Scientist: The surface this antibody Fv covers lies on a bacterial GIY-YIG domain-containing protein, and spans strands, helices and a loop near the C-terminus.

The target sequence is MTCFVYVLGSAGKARYLTYVGWTLDVERRLAQHNNGSGARSTRGRNWILLHVEQYATRQEAMSREWHLKRDRAFRKSLVRRATAAANISAPHSGTDC

The starting design is VH: EVKLLESGPGLVQPSQTLSLTCTVSGFSSKLNDDSWVRQPPGKGLEWIAAIESNGNKLYNSALKSRLSINRDTSKSQVFLKMNSLQTEDTAIYFCTRFVFVLDRTYWGPGTMVTVSS VL: DIQMTQSPPSLSASLGDKVTITCQASQDIYIFLAWYQQKPGKAPRQLIRYASRLVLGTPSRFSGSGSGRDFSFSISNVASEDIASYYCLQDLVIYTFGAGTKLEIK

Co-folded model of the target and the binder:
């Protein structure tokens, strides 16, 4: 059995949000968050996958999920990359970055 | 077991256009970032272009005016086109794929492109 | 563009040594640095991502550290199979490789 711990990101009006969870199926779970059937806190937003980790057991995944929820520095770094990528995606910017 | 395989012309002449294809097999996912990297003989690695899972395209600034990257998801193929080839474009060209759900980057074996008159 | 300054360009080591390679970014790239190994005639292989996180299958004698602009990569207990070129890659935006470090065993 392969368990996954993941971090989602969502750009919003006021601020960028992150969500940490675990699952047996990342693509299905992402779809659930995006159609409103995932978690209460993820409803009404569009989510992208920022990070995934694999674990052999549910216990390992749940333990890692707990620690990752407390690792604000790592999650902020993931947000910084997502924001940086969005800022340079426009082909007509003329920016060489 | 994701597998990538580059295909291209091998030998081309200066001023011609290079067209490369990367074919991906062994795993199906919608969330992939694909890239092309080249390495001139005896020299280091140079990232050339990328196409992200959302379709965004990124180009090496020194080469941008000559490059185009595209992807055909239905065929699991990634394409690179480079115009106005010069002898300095002689290199091994690699494709790479980052598969988000596997948290892993995969590389093809590379294909040699020689630009010579 | 983000420039990556990698040093040294080459390194000669004895079996069992510890070697260290550095990369400096021209601007803050936070933790978004990867280390690659390329053995002669082969495609590159990612060893480390997020500056310090070993990719699955990377031997524990490899390590990475740093954040911001300054990064280090070390091999403890160098073995003959470590003969390769090593590259840092910034993967924050519009990815850039360092110039590489060729490791040889004397």
């Amino acid at each position: 059995m392969t368990c996954f711990v993941y971090v989602l990101g969502s750009a919003g009006k006021a601020r960028y949000l992150t969500y940490v969870g675990w699952t047996l199926d990342v693509e299905r779970r992402l779809a659930q968050h995006n159609n409103g059937s995932g978690a209460r806190s993820t409803r009404g937003r569009n989510w992208i996958l920022l990070h995934v980790e694999q674990y052999a057991t549910r216990q390992e995944a749940m333990s890692r999920e707990w620690h990752l929820k407390r690792d604000r520095a790592f999650r902020k770094s993931l947000v910084r990359r997502a924001t940086a990528a969005a800022n340079i995606s426009a082909p007509h910017s003329g920016t060489d970055c | 077991e994701v597998k990538l395989l580059e295909s291209g012309p091998g030998l081309v002449q200066p001023s011609q256009t290079l067209s490369l294809t990367c074919t991906v097999s062994g795993f199906s996912s919608k969330l992939n970032d694909d890239s092309w990297v080249r390495q001139p003989p005896g020299k280091g690695l140079e990232w050339i272009a990328a196409i992200e899972s959302n379709g965004n395209k990124l180009y090496n600034s020194a080469l941008k005016s000559r490059l185009s990257i595209n992807r055909d998801t239905s065929k699991s193929q990634v394409f690179l086109k480079m115009n106005s080839l010069q002898t300095e474009d002689t290199a091994i060209y690699f494709c790479t794929r980052f598969v988000f759900v596997l948290d892993r980057t995969y590389w093809g074996p590379g294909t040699m492109v020689t630009v010579s008159s | 563009d983000i420039q990556m300054t990698q040093s040294p360009p080459s390194l000669s080591a004895s079996l069992g040594d510890k070697v260290t390679i550095t990369c400096q970014a021209s601007q803050d790239i936070y933790i978004f640095l990867a280390w690659y190994q390329q053995k002669p005639g082969k495609a590159p292989r990612q060893l480390i991502r997020y500056a310090s996180r070993l990719v699955l299958g990377t031997p524990s004698r490899f390590s990475g550290s740093g954040s911001g602009r300054d990064f280090s990569f070390s091999i403890s207990n160098v073995a003959s199979e470590d003969i390769a070129s090593y590259y840092c890659l910034q993967d924050l935006v519009i990815y850039t490789f360092g110039a590489g470090t060729k490791l040889e065993i004397k």

How should I read the residue names and results?

Colleague: Binder residues carry HC or LC, for heavy or light chain, and the rest are the target's. Numbering runs sequentially along each chain. Every structure and binding outcome here is computed, not measured. Each mutant is built on and compared with the reference, the best design so far.

Scientist: Take F to L at LC position 32, in CDR-L1. The phenylalanine rests against S77, L78 and R81.

Colleague: That comes out ahead in the prediction and becomes the reference. Leucine keeps S77 and R81, while LC D91 gains a salt bridge to R81 and LC L92 reaches R80. A smaller side chain may let its neighbours settle against this helix.

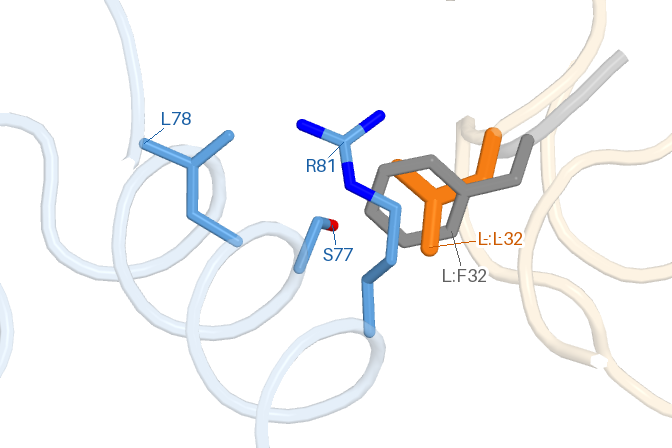
The change from F to L at LC position 32 beside S77, L78 and R81, with the old side chain gray, the new orange and target residues blue. Each close-up shows one of several predicted models, with close polar atoms joined by dashes; the description keeps to bonds found in a majority of the models.

Scientist: What about K to H at HC position 30, with R to E at LC position 53? The lysine has a backbone hydrogen bond with E27. The arginine pairs with E53 and touches F74, but sits near R64.

Colleague: The predicted effect is strongly negative, with no reliable binding arrangement. Glutamate facing E53 would turn attraction into repulsion, though the histidine could also contribute.

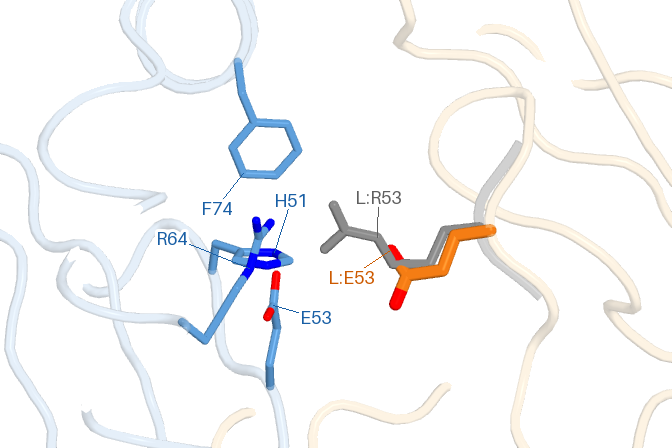
R to E at LC position 53, overlaid on the reference pose near H51, E53, R64 and F74.

Scientist: Suppose we combine S to T at HC position 29, L to D at LC position 32 and V to I at LC position 93. The originals respectively hydrogen-bond to E27, contact S77 and R81, and contact A84 and I88.

Colleague: The modelled interface deteriorates sharply, and the binder's placement becomes uncertain. Burying aspartate where leucine packs is a plausible cost, but the three changes cannot be separated.

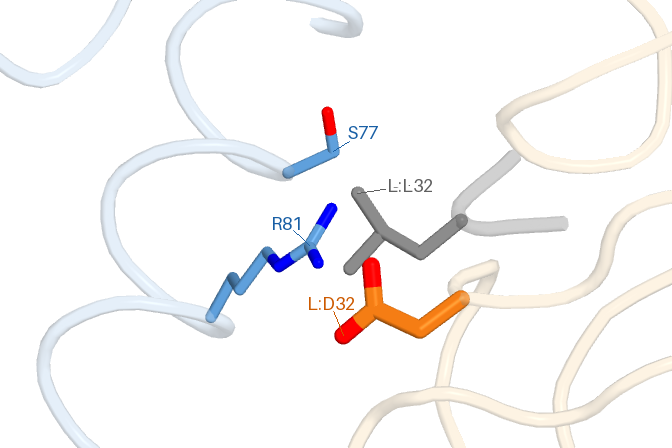
L to D at LC position 32, with S77 and R81.

Scientist: And Y to E at HC position 59, which has no stable target contact, plus R to H at LC position 53, the partner of E53?

Colleague: A predicted loss. The glutamate makes no lasting contact either. Histidine keeps F74 but gives up the salt bridge, probably because it is shorter and mostly uncharged.

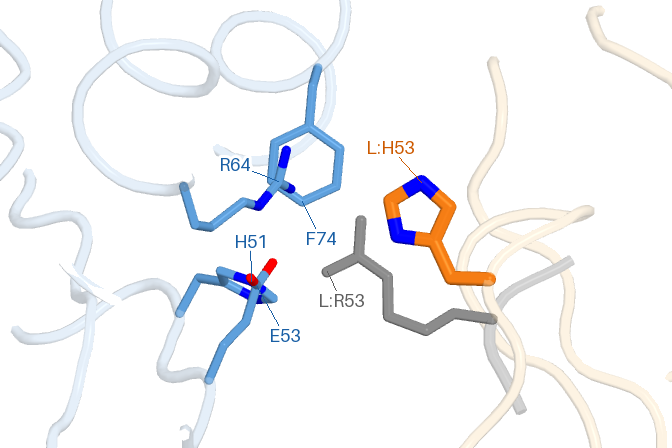
R to H at LC position 53, among H51, E53, R64 and F74.

Scientist: Consider N to L at HC position 56, V to L at HC position 101 and L to F at LC position 92. The asparagine grazes S89, the valine touches V26 and has a backbone bond with Q54, and the leucine meets R80 and A84.

Colleague: Together they are predicted to improve binding, giving a new reference. HC L56 covers A85, A86 and S89, HC L101 adds F4, and LC F92 adds R81. Broader nonpolar packing likely helps, though no single change can take the credit.

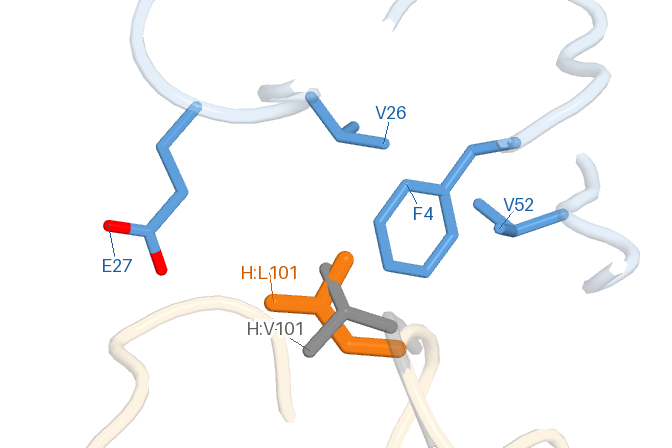
V to L at HC position 101, with F4, V26, E27 and V52.

Scientist: How about I to T at LC position 31 and I to M at LC position 94? The first isoleucine lies against F74 and S77, the second against I88.

Colleague: This mutant falls behind in the prediction. Methionine retains I88, and HC K57 gains a backbone bond to A90, but threonine loses both contacts and LC Y50 leaves L78. Thinner hydrophobic cover around F74 may be responsible.

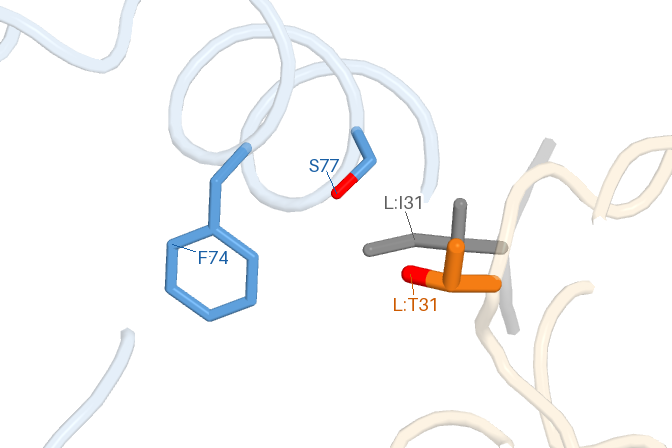
I to T at LC position 31, beside F74 and S77.

Scientist: Now K to E at HC position 30, with its backbone bond to E27, and D to N at LC position 91, which forms a salt bridge with R81.

Colleague: The predicted loss is large, and no dependable pose emerges. One change puts negative charge near E27 and the other removes it beside R81, so either could be costly.

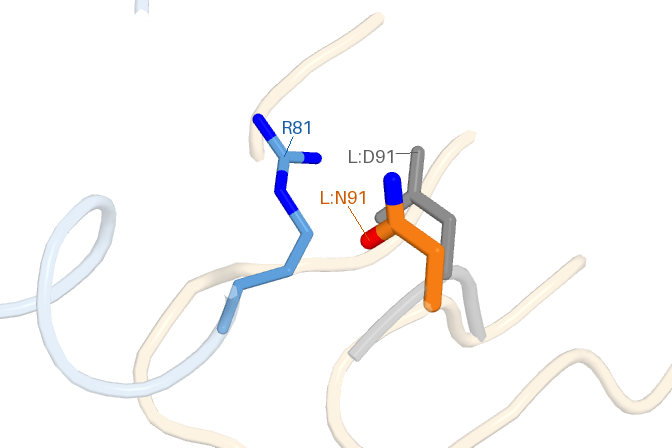
D to N at LC position 91, superimposed on the reference pose beside R81.

Scientist: What does F to W at LC position 92 do alone? That ring sits against R80, R81 and A84.

Colleague: It is predicted to impair binding severely, leaving no convincing complex. Since leucine and phenylalanine both fit here, the double ring is probably too bulky.

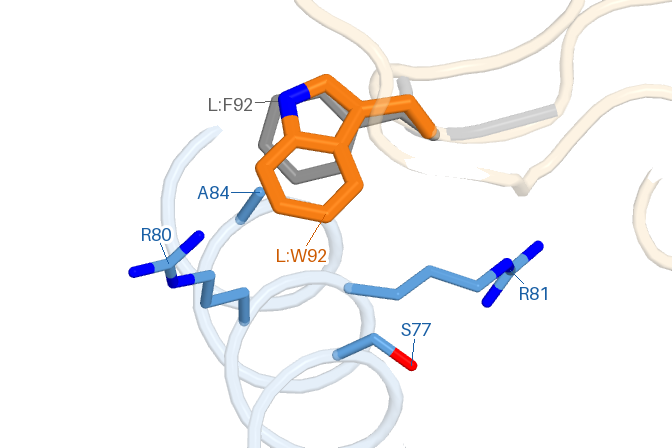
F to W at LC position 92, near S77, R80, R81 and A84.

Scientist: Try S to D at HC position 29 and F to W at HC position 100. The serine hydrogen-bonds to E27, and the phenylalanine covers L49 and V52.

Colleague: The predicted effect is about neutral, so the reference stays. Tryptophan extends over L50 and H51 too, but both the aspartate and HC K30 lose their bonds to E27. Gain and loss may cancel.

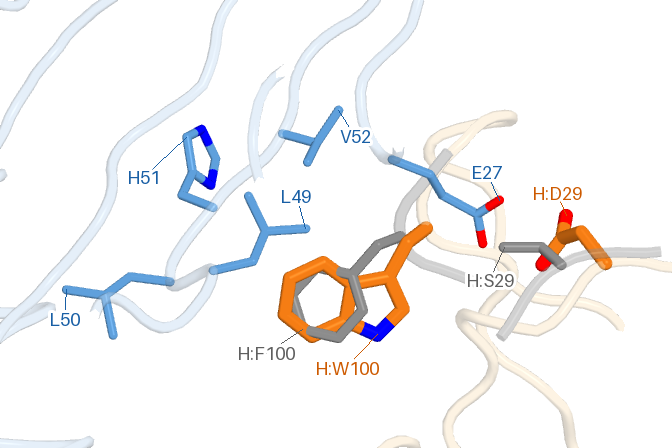
F to W at HC position 100 and S to D at HC position 29, with E27 and L49 through V52.

Scientist: Then E to R at HC position 52, I to L at LC position 31 and D to N at LC position 91? The originals respectively brush A85, contact F74 and S77, and pair with R81.

Colleague: It comes out level in the prediction and is not kept. The pose shifts, and the arginine lies near the like-charged R81. Leucine contacts A73 and F74, with a backbone bond to S77, while asparagine has one with R81. The salt bridge from LC D91 seems dispensable in this setting.

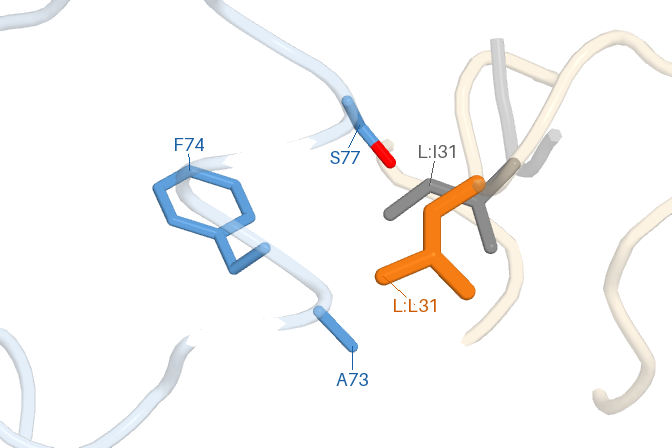
I to L at LC position 31, with A73, F74 and S77.

Scientist: What if K to Q at HC position 30 accompanies D to L at HC position 103? The lysine has its backbone bond with E27, and the aspartate only skims V52.

Colleague: That lands far behind in the prediction, without a trustworthy pose. Losing positive charge near E27 might matter, as might reshaping CDR-H3, but the contacts don't settle it.

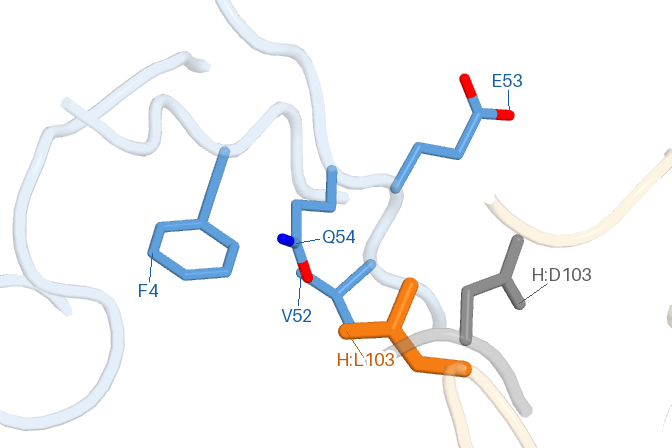
D to L at HC position 103, near F4, V52, E53 and Q54.

Scientist: And V to A at LC position 55, which makes no consistent contact with the target?

Colleague: Predicted binding is essentially unchanged, and the reference stands. Alanine doesn't engage the target either, which probably explains the indifference.

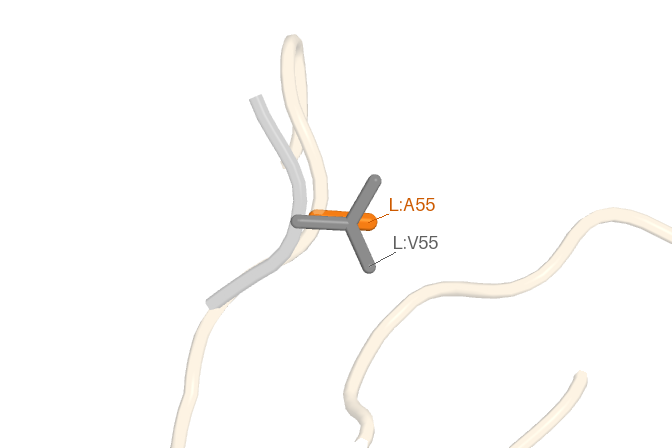
V to A at LC position 55, with no target residue close enough to draw.

Scientist: HC L58 in CDR-H2 lies against A85 and I88. What happens with L to F at that position?

Colleague: The modelled interface deteriorates. Phenylalanine touches the same residues, but HC L56 loses A85 and LC V93 loses A84. The ring may crowd its neighbours off the helix.

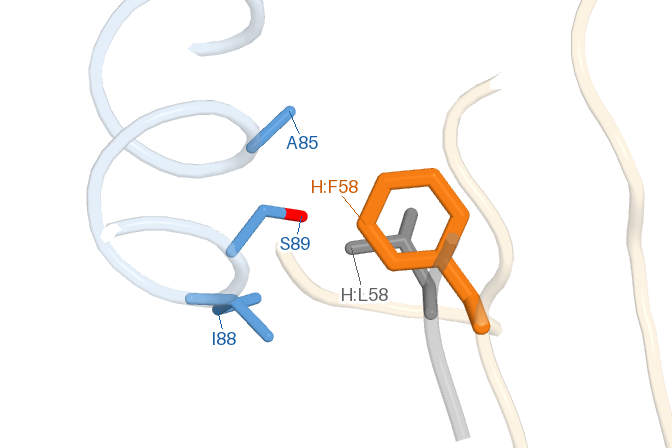
L to F at HC position 58, beside A85, I88 and S89.

Scientist: Take D to S at HC position 103, D to S at LC position 91 and F to Y at LC position 92. The first aspartate grazes V52, the second pairs with R81, and the ring meets R80, R81 and A84.

Colleague: A large predicted loss, with the binding arrangement unresolved. Tyrosine's hydroxyl may strain a snug site, although either serine could share the blame.

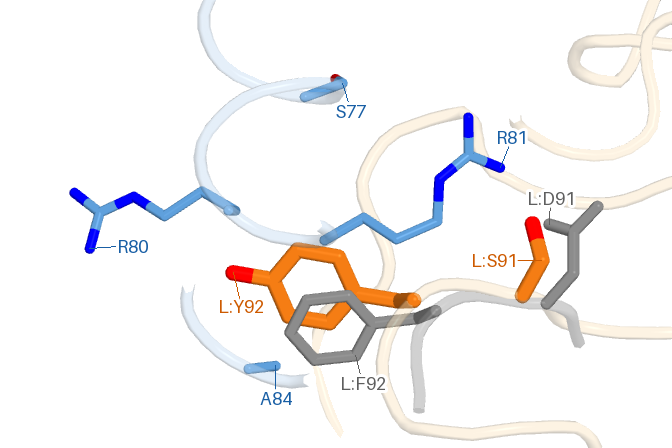
F to Y at LC position 92 and D to S at LC position 91, overlaid on the reference pose near S77, R80, R81 and A84.

Scientist: How do L to E at HC position 102 and I to L at LC position 94 fare? The leucine hardly reaches Q54, and the isoleucine rests on I88.

Colleague: The modelled interface improves, and this becomes the reference. Both contacts stay much the same, so they don't explain it. Elsewhere, HC E52 replaces LC D91 as the salt-bridge partner of R81, HC K57 bonds backbone to backbone with A90, and HC L58 reaches S89. The benefit may be indirect.

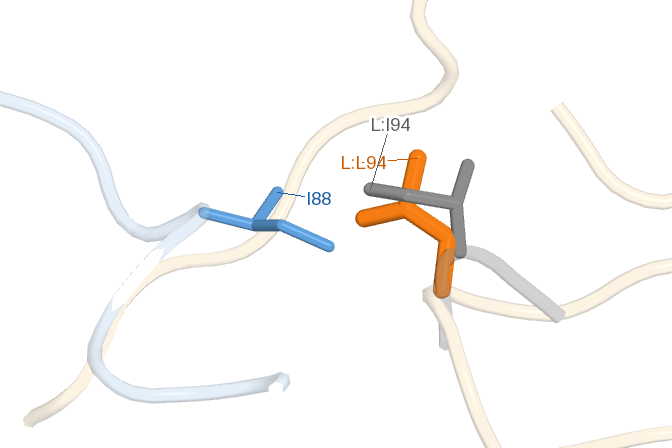
I to L at LC position 94, next to I88.

Scientist: What about D to N at HC position 103, at the edge of V52, with L to Y at LC position 32, against S77 and R81?

Colleague: The predicted effect is negative. Asparagine bonds to the V52 backbone, while tyrosine bonds to S77 and adds L78. However, LC Y50 loses F74 and L78, and R81 switches from HC E52 back to LC D91. Those disruptions may outweigh the new bonds.

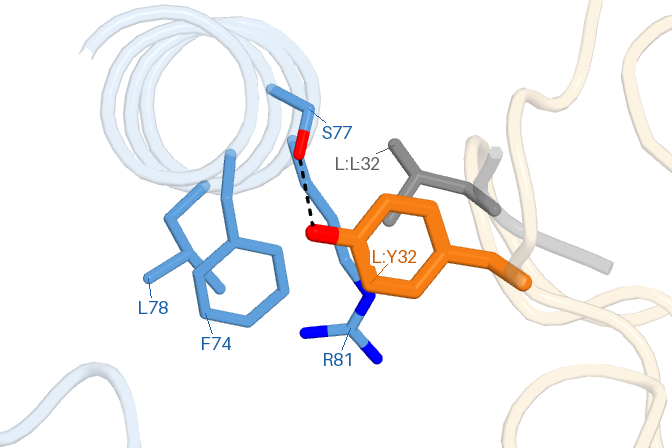
L to Y at LC position 32, with F74, S77, L78 and R81.

Scientist: Suppose that same L to Y at LC position 32 comes with F to L at HC position 100 and Y to Q at LC position 95. HC F100 covers L49 and V52, and LC Y95 hydrogen-bonds to R81.

Colleague: It comes out behind in the prediction. The new tyrosine contacts the helix as before, but leucine keeps only L49, glutamine loses R81, and the HC E52 bridge and HC K57 bond disappear. Several losses probably add up.

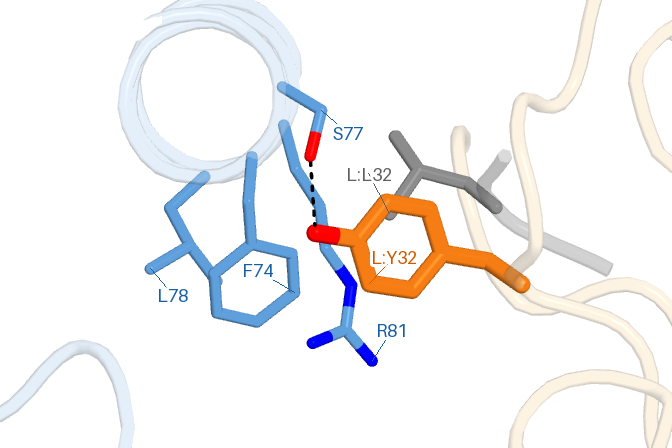
L to Y at LC position 32, among F74, S77, L78 and R81.

Scientist: And L to Y at LC position 32 by itself, replacing the leucine on S77 and R81?

Colleague: That is predicted to impair binding. Tyrosine again bonds to S77 and reaches L78, but LC Y50 loses F74 and L78, and HC E52 loses R81. Since phenylalanine also trails leucine here, an aromatic ring seems to disturb the surrounding fit.

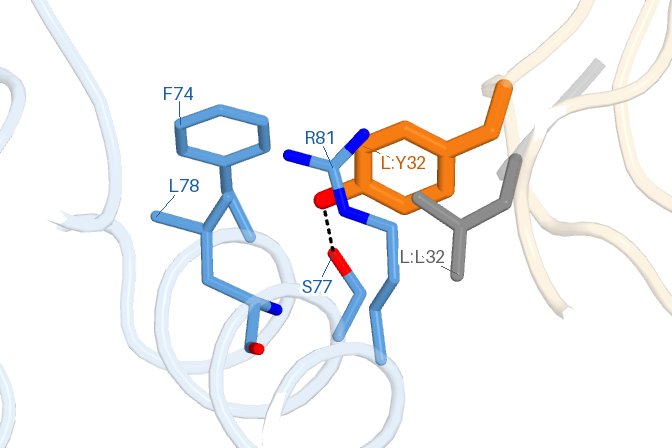
L to Y at LC position 32 as a single change, beside F74, S77, L78 and R81.

Scientist: Which design is best overall?

Colleague: The reference carrying HC L56, L101 and E102 with LC L32, F92 and L94. It comes out far ahead of the start in the prediction, with a confidently modelled interface.

Its sequence is VH: EVKLLESGPGLVQPSQTLSLTCTVSGFSSKLNDDSWVRQPPGKGLEWIAAIESNGLKLYNSALKSRLSINRDTSKSQVFLKMNSLQTEDTAIYFCTRFVFLEDRTYWGPGTMVTVSS VL: DIQMTQSPPSLSASLGDKVTITCQASQDIYILLAWYQQKPGKAPRQLIRYASRLVLGTPSRFSGSGSGRDFSFSISNVASEDIASYYCLQDFVLYTFGAGTKLEIK

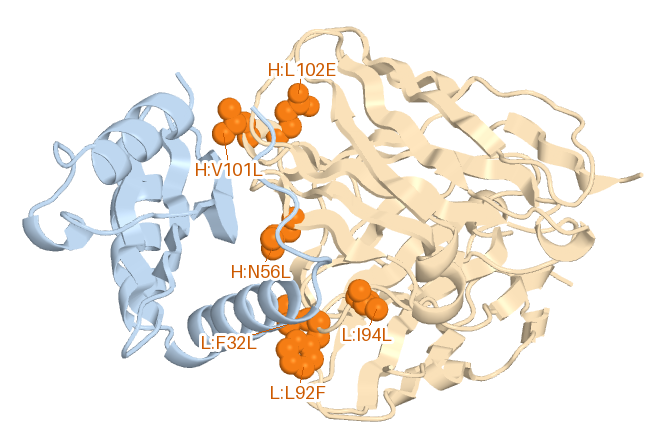
The final complex, target pale blue and binder pale orange, with side chains that differ from the start as orange spheres.

Scientist: So what does this target want from a binder?

Colleague: The predictions favor closely fitted hydrophobic side chains. Along the helical stretch from F74 to I88, that means isoleucine or leucine at LC 31, leucine at LC 32, LC 94, HC 56 and HC 58, and the rings of LC Y50 and LC F92. On the strands, an aromatic at HC 100 covers L49 and V52, while HC L101 meets F4 and nearby V26.

They also favor complementary polar partners: LC R53 for E53, HC E52 and LC Y95 for R81, and HC S29 and HC K30 near E27. Support for many of these comes only from contacts or combined changes.

The clearest things to avoid are tryptophan at LC 92, aromatics at LC 32 and phenylalanine at HC 58. Acidic residues facing E27 or E53 look risky too. Extra contacts can still bring a predicted loss when neighbouring residues lose theirs.